User: An exposed loop phenylalanine, with an arginine and a lysine nearby, marks this site on a bacterial molybdopterin synthase sulfur carrier subunit. The binder is a nanobody.

Target sequence: MQIQLFATYRDIVNAKTVDVPVTESMTTIKELLQSLINLFPAFQKELFLDETQLSLKPHVHIFVNGRNIIHLQGLNTPFTFKDEIALIPPVGGG

Starting nanobody: QVQLVESGGGLVQAGGSLRLSCAASGSTISTFDMGWYRQAPGKERELVAAIDPDGDLTYYADSVKGRFTISRDNAKNTVYLQMNSLKPEDTAVYYCAAYDLITKAYYWGQGTQVTVSS

Predicted starting complex, target first:
């Protein structure tokens, strides 16, 4: 599953995109982000308030087909291989 | 210190077009991620479009896909937003934003008003 990366998130990966391994049982953004963190542990503190992974940091914007998941189902937002997924901070991680 | 100055805003009828420009000074933007954001009164600032340094990677908010086009001209140190088929809900202050991938600095413009009347 490809994720597009802008600004500070690009610095973590050193690339414009990242291919995140997913299984057929992975259906939500939360599970996708857990797989991303397995590849790049630095995303844990950039994306989540704490190690529980229950809540994103306030300025983390994750988009599915051009819609911020805050306007969808949040971390429980479903995804498919057809979806255009991006991490684009409004002002960056700082 | 990089400065971003937006221009091209104004009053336009629904269905019309505008082209916004974001002129950068103080540094070349050739290594910057660039974006357009907008903020309507009483609402949070939201993404409109983003573009990578080479122009190869673009991303659009769902609400503007197919109507708006982000582009850049690194030789002119300028980013553009072509806005077609404008709707009253597009009324907002439009901000240019930049992220310098080398220095890791963020920059914002002062904004330009776009008003779309029915």
């Amino acid at each position: 599953m490809q994720i597009q990366l802008f600004a500070t998130y690009r610095d973590i990966v050193n690339a414009k995109t990242v291919d995140v391994p997913v299984t057929e049982s992975m259906t939500t953004i939360k599970e996708l982000l857990q797989s991303l963190i397995n590849l790049f542990p630095a995303f844990q503190k950039e994306l989540f308030l704490d190690e529980t992974q229950l809540s994103l940091k306030p300025h983390v914007h994750i988009f599915v087909n051009g819609r911020n998941i805050i306007h969808l189902q949040g971390l429980n937002t479903p995804f498919t291989f057809k979806d255009e997924i991006a991490l684009i901070p409004p002002v960056g991680g700082g | 210190q990089v400065q971003l100055v937006e221009s091209g805003g104004g009053l336009v009828q629904a269905g019309g077009s505008l082209r916004l420009s974001c002129a950068a000074s103080g540094s070349t933007i050739s290594t910057f991620d660039m974006g357009w954001y907008r903020q309507a009164p009483g609402k949070e600032r939201e993404l409109v479009a983003a573009i990578d340094p080479d122009g190869d990677l673009t991303y659009y908010a769902d609400s503007v896909k197919g109507r708006f086009t982000i582009s850049r001209d690194n030789a002119k140190n300028t980013v553009y937003l072509q806005m077609n088929s404008l709707k009253p809900e597009d009324t907002a202050v439009y901000y240019c934003a930049a992220y310098d991938l080398i220095t890791k600095a963020y920059y914002w413009g002062q904004g330009t008003q776009v008003t779309v009347s029915s």

How should I read the comparisons?

Advisor: Every structure and binding verdict here comes from computation, not experiment. Numbering runs sequentially along each chain, with no antibody scheme. Each round alters the running best, initially the starting nanobody.

User: Take tryptophan in place of Asp52 and histidine in place of Tyr99. In CDR2, Asp52 forms a salt bridge with target Lys16. In CDR3, Tyr99 touches target Ala7 and Thr8 and hydrogen-bonds to Asp11. Does this variant outperform the running best?

Advisor: No, it is predicted to underperform badly. No reliable bound arrangement emerges, so contacts cannot explain the drop, and neither substitution can be singled out.

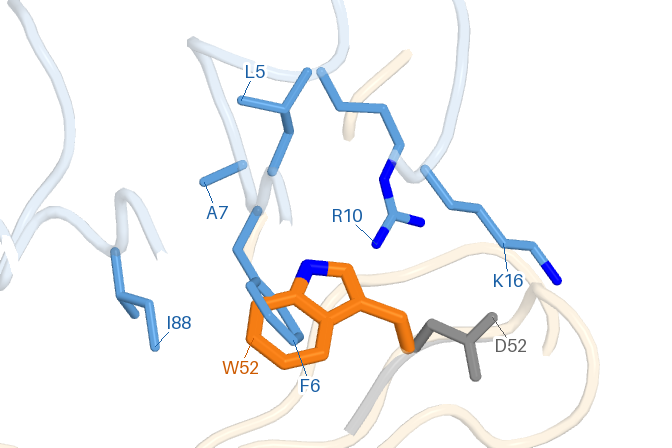
Tryptophan in place of Asp52, overlaid on the earlier pose near target Phe6 and Lys16, with the old side chain gray, the new orange and target residues blue. The close-ups each come from a single predicted structure, whose polar contacts are dashed; the text follows the consensus of the predictions, so the two can differ.

User: Now pair tryptophan in place of Asp52 with aspartate in place of Pro53, a CDR2 residue that only grazes target Arg10. Is this a poorer binder?

Advisor: No, it is predicted to bind far better, and becomes the running best. Trp52 lies against the target's Leu5, Phe6, Lys16 and Ile88 and hydrogen-bonds to the Leu5 backbone, while Asp53 forms a salt bridge with Arg10. The pair plausibly covers a hydrophobic patch while preserving the loop's negative charge.

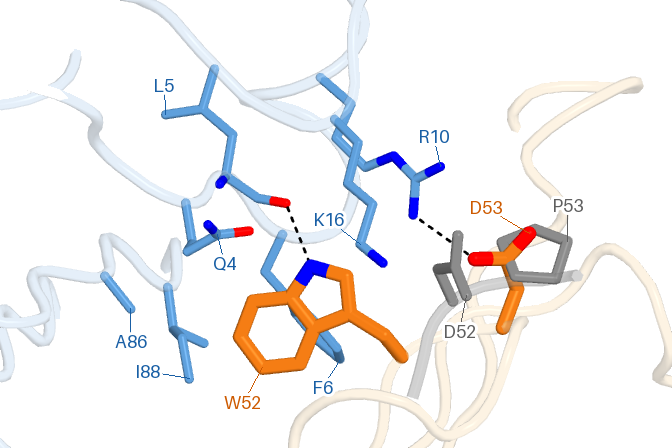
Tryptophan in place of Asp52 and aspartate in place of Pro53, with target Leu5, Phe6, Arg10, Lys16 and Ile88.

User: Imagine only threonine in place of Leu57, which rests on target Gln4 from CDR2. How would affinity compare?

Advisor: Predicted affinity is much lower. Threonine hardly reaches Gln4, suggesting that leucine's length matters for covering this strand.

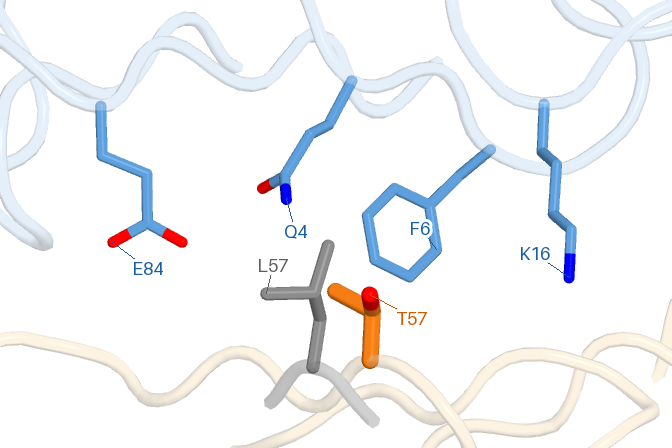
Threonine in place of Leu57, near target Gln4 and Phe6.

User: Rate asparagine in place of Asp33 with glutamine in place of Asp53. Both aspartates pair with target Arg10, and Asp33, in CDR1, also touches Phe6 and Ala7 and hydrogen-bonds to the Ala7 backbone.

Advisor: They hurt greatly in the prediction, leaving no dependable pose. Neutralizing both partners of Arg10 is a likely cause, though their shares are unknown.

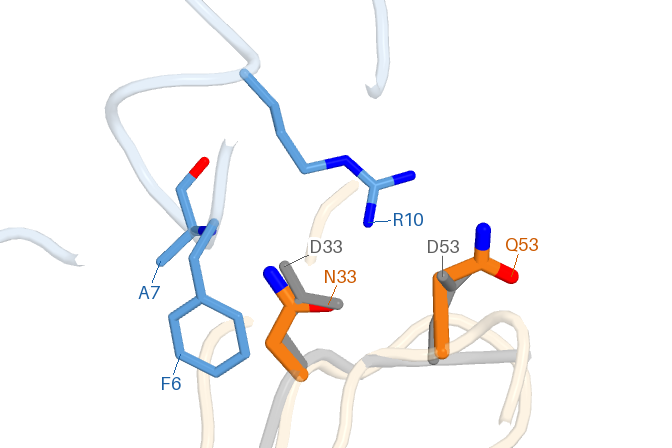
Asparagine in place of Asp33 and glutamine in place of Asp53, overlaid on the earlier pose by target Phe6, Ala7 and Arg10.

User: Does asparagine in place of Tyr99 beat the running best? The tyrosine contacts target Ala7, Thr8 and Asp11, hydrogen-bonding to the last.

Advisor: No, it falls far behind in the model. Asparagine touches only Ala7, and binder Trp52 loses target Leu5 and Ile88. The smaller side chain seems unable to span the start of the target's helix.

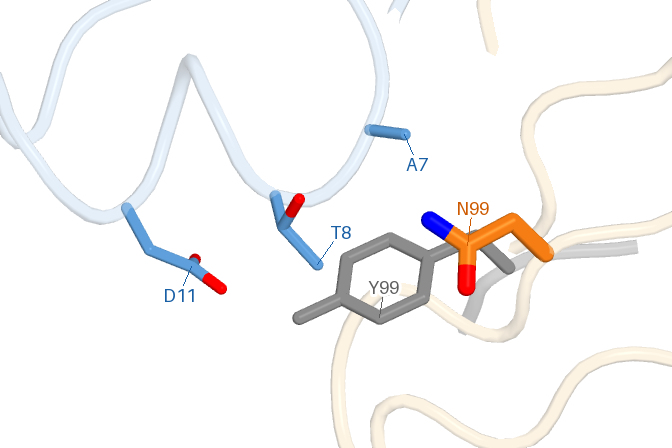
Asparagine in place of Tyr99, with target Ala7, Thr8 and Asp11.

User: Consider phenylalanine in place of that same Tyr99, plus isoleucine in place of Leu101, which leans on target Arg10 from CDR3. Is binding poorer?

Advisor: Yes, much poorer by prediction. Phe99 keeps target Ala7 and Thr8 but has no hydroxyl to offer Asp11. Ile101 still meets Arg10, while binder Asp56 loses its salt bridge to target Lys16. The missing hydrogen bond is a reasonable suspect, but it is not isolated.

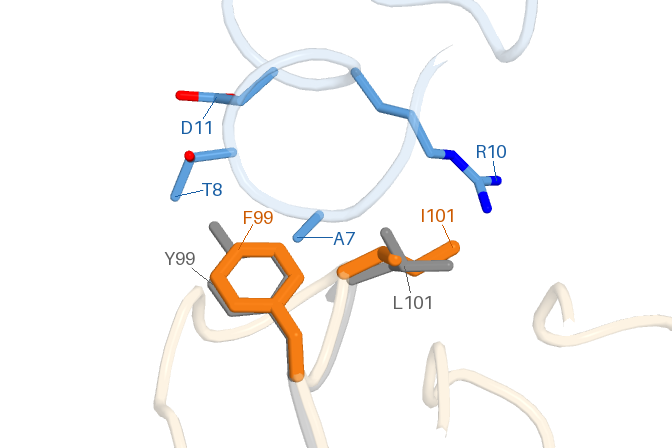
Phenylalanine in place of Tyr99 and isoleucine in place of Leu101, with target Ala7, Thr8, Arg10 and Asp11.

User: Suppose valine in place of Leu101, again beside target Arg10, and glutamate in place of Tyr106, a CDR3 residue touching target Thr8, Val91 and Gly92. What happens to affinity?

Advisor: Computed affinity drops sharply. Val101 retains Arg10, but Glu106 merely brushes Val91, and binder Asp33 loses its packing on target Phe6 and Ala7. A carboxylate probably suits this uncharged surface poorly, although valine may share the blame.

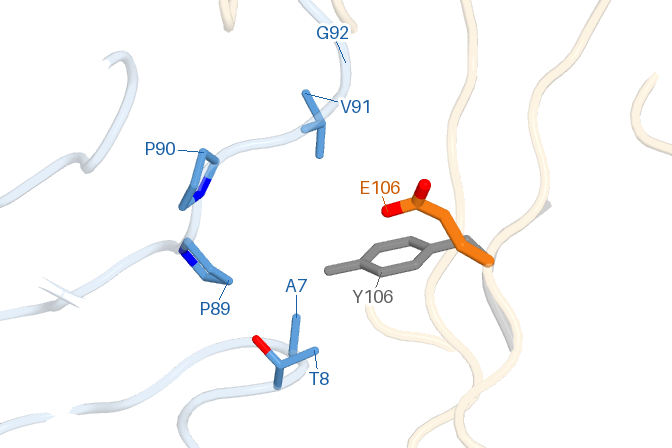
Glutamate in place of Tyr106, near target Thr8, Val91 and Gly92.

User: How do you rate glutamate in place of Asp54 with histidine in place of Tyr99? Asp54, in CDR2, pairs with target Lys16, and Tyr99 still meets Ala7, Thr8 and Asp11.

Advisor: The pair is predicted to help, and both carry forward. Glu54 keeps the salt bridge, and His99 packs against target Ala7 and Thr8 and hydrogen-bonds to Asp11. A ring with a hydrogen-bond donor seems to suit position 99, but these similar contacts do not explain the gain or assign credit. His99 and Trp52 also appeared together in the first round, so their surroundings evidently matter.

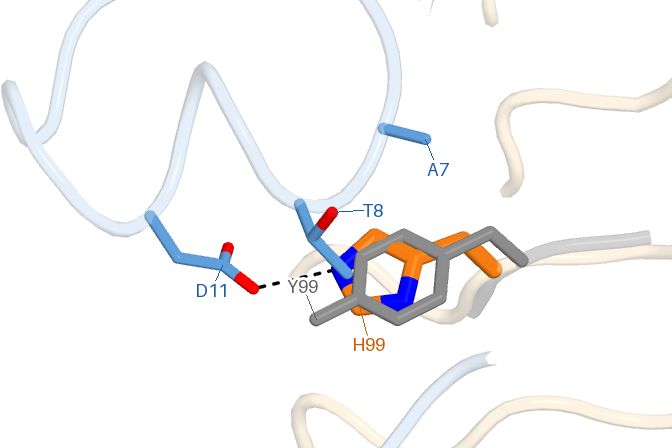
Histidine in place of Tyr99, with target Ala7, Thr8 and Asp11.

User: Does glutamine in place of Tyr59 outperform this running best? The CDR2 tyrosine lies against target Phe63, Gly66, Ala86 and Ile88.

Advisor: Yes, it is predicted to outperform, and is kept. Glutamine holds all those contacts except Gly66, and binder Trp52 now reaches target Ala86. A slimmer side chain may let the tryptophan settle against the sheet.

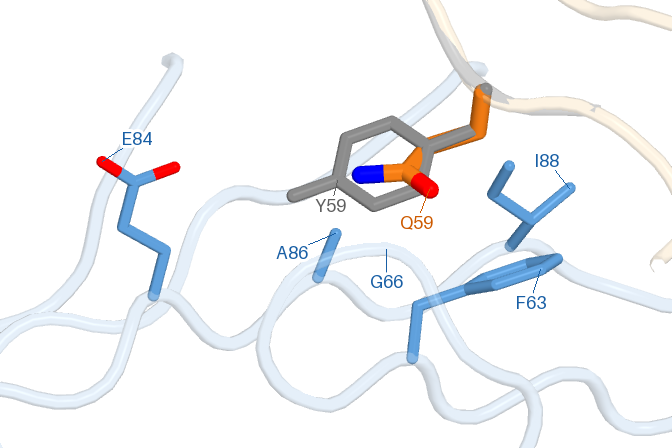
Glutamine in place of Tyr59, with target Phe63, Gly66, Ala86 and Ile88.

User: Is the binder poorer with glutamate in place of Asp33? That aspartate engages target Phe6, the Ala7 backbone and Arg10.

Advisor: Yes, far poorer in the prediction, with no trustworthy pose. The charge is unchanged, so I infer that the extra methylene does not fit the close geometry here.

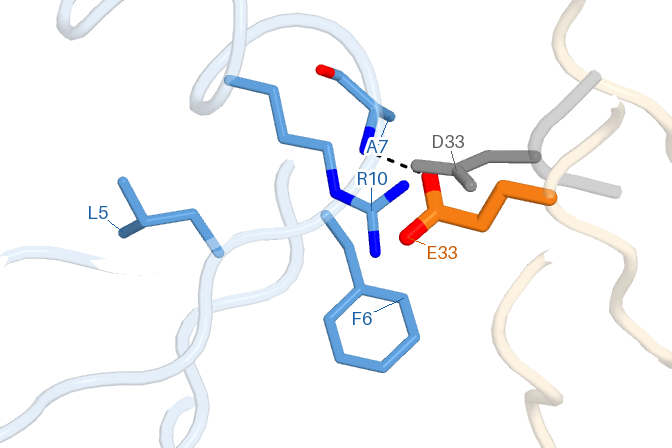
Glutamate in place of Asp33, near target Phe6, Ala7 and Arg10.

User: Imagine aspartate in place of Trp52, restoring the original residue. The tryptophan covers target Leu5, Phe6, Lys16, Ala86 and Ile88. How would affinity compare?

Advisor: Expected affinity is much lower. Asp52 forms salt bridges with target Arg10 and Lys16, but the packing and the hydrogen bond to the Leu5 backbone disappear. Extra charge pairing apparently cannot replace the indole's contribution.

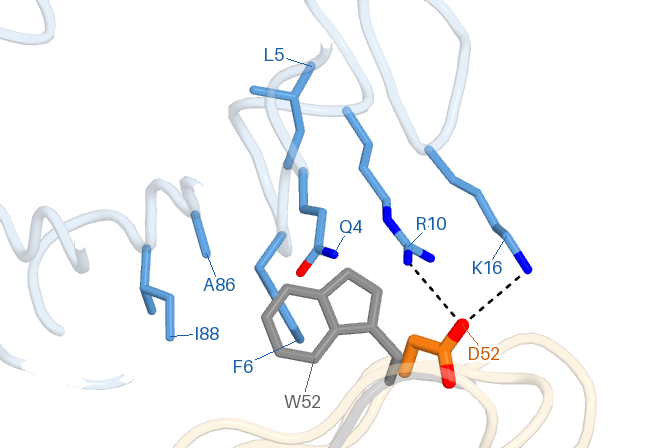
Aspartate in place of Trp52, with target Leu5, Phe6, Arg10, Lys16 and Ile88.

User: Rate leucine in place of Asp56, a CDR2 partner of target Lys16: helps, hurts or neutral?

Advisor: It hurts severely in the model, and no convincing complex forms. Leucine cannot make the salt bridge, which suggests that binder Glu54 alone is not enough beside the lysine.

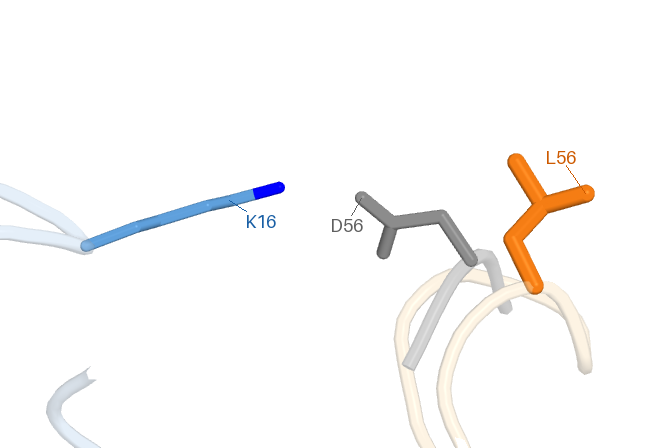
Leucine in place of Asp56, beside target Lys16.

User: Does valine in place of Ala50, which touches target Phe6 from CDR2, outperform the running best?

Advisor: No, they are predicted to perform alike, so alanine stays. Valine adds target Ile88, but binder Leu47 loses that same contact and Trp52 loses target Ala86. The extra bulk seems only to redistribute packing.

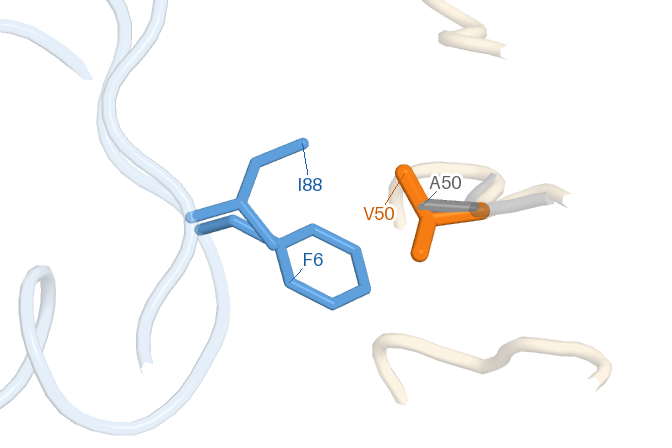
Valine in place of Ala50, with target Phe6 and Ile88.

User: Is phenylalanine in place of Leu101, whose only contact is target Arg10, a poorer binder?

Advisor: Yes, it is predicted to be poorer. The ring reaches the target's Arg10, Asn14, Ala15 and Lys16. However, Lys16 loses binder Trp52 and Asp56, even as it gains Asp53. The added contacts may come at the cost of a better arrangement around the lysine.

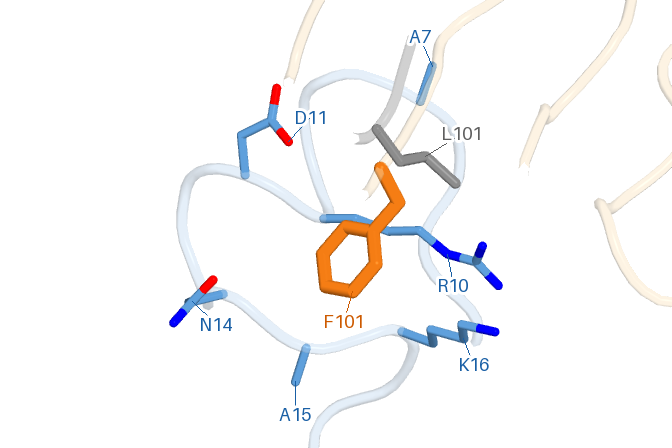
Phenylalanine in place of Leu101, with target Arg10, Asn14, Ala15 and Lys16.

User: Picture serine in place of Trp52, which spans the target's Phe6 patch and bonds to the Leu5 backbone. Where would affinity stand?

Advisor: Much lower, by prediction. Serine scarcely reaches target Phe6 and Arg10, and binder Asp33 also loses Phe6. As with aspartate, a small side chain probably leaves the patch underfilled.

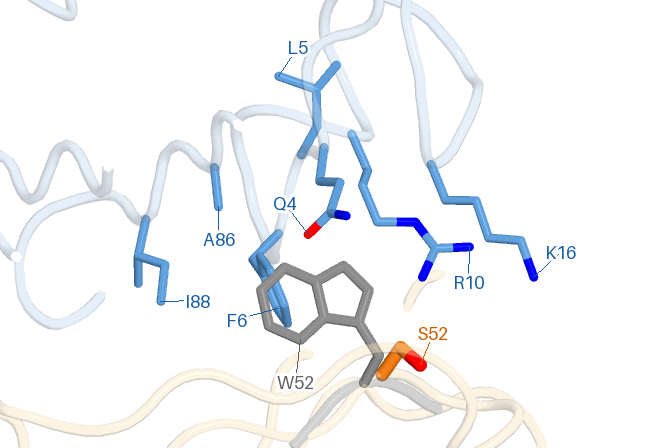
Serine in place of Trp52, near target Leu5, Phe6, Arg10 and Ile88.

User: Rate glutamate in place of Ile51 with tyrosine in place of Glu54. In CDR2, Ile51 just skims target Phe6, and Glu54 pairs with Lys16.

Advisor: They are predicted to hurt greatly, and no credible pose results. Tyrosine gives up a salt bridge, and position 51 usually faces a nanobody's core, where charge is unwelcome. Either could be responsible.

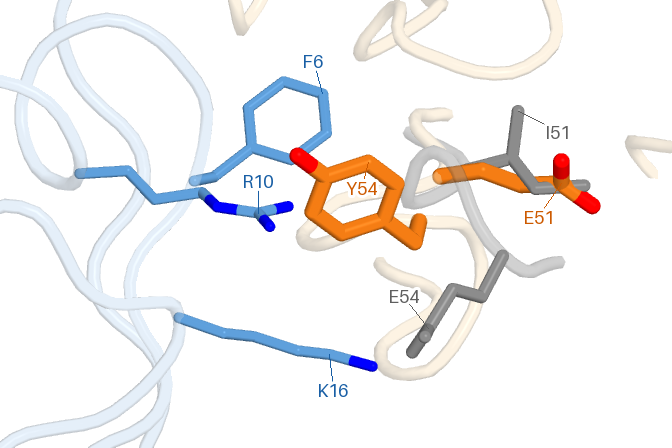
Glutamate in place of Ile51 and tyrosine in place of Glu54, overlaid on the earlier pose near target Phe6, Arg10 and Lys16.

User: Which design comes out best overall?

Advisor: The one carrying Trp52, Asp53, Glu54, Gln59 and His99. It is predicted to bind far better than the start, with a confidently modelled interface.

Final sequence: QVQLVESGGGLVQAGGSLRLSCAASGSTISTFDMGWYRQAPGKERELVAAIWDEGDLTQYADSVKGRFTISRDNAKNTVYLQMNSLKPEDTAVYYCAAHDLITKAYYWGQGTQVTVSS

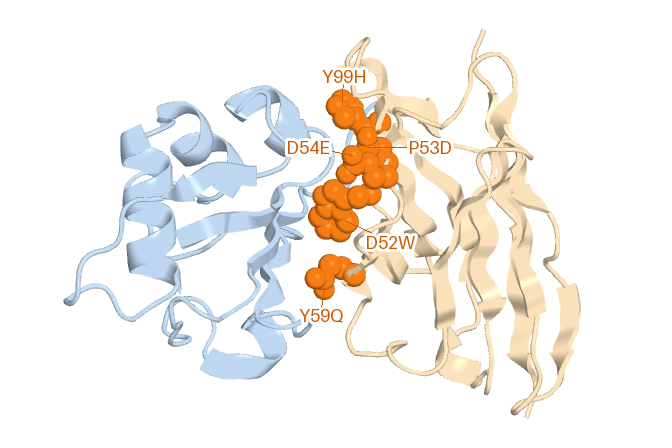
The whole final complex, with the target pale blue, the binder pale orange and side chains that differ from the start as orange spheres.

User: What does this target want from a binder?

Advisor: The predictions favor a hydrophobic center with acidic side chains beside it. Binder Trp52 covers the patch around target Phe6 and Ile88, supported by a small residue at 50, leucine at 57 and glutamine rather than tyrosine at 59. Target Arg10 pairs with binder Asp33, where even glutamate is too great a change, and with Asp53. Target Lys16 pairs with binder Glu54 and Asp56.

In CDR3, they favor a hydrogen-bonding ring at 99 facing target Asp11, with Leu101 and Tyr106 retained, though the evidence for the tyrosine comes from a paired substitution. Binder Lys104 also pairs with Asp11, and framework Leu47 meets target Phe63, but neither is varied.

The predictions argue against shrinking 52, 57 or 99, lengthening 33, placing phenylalanine at 101, or stripping the acids around target Arg10 and Lys16.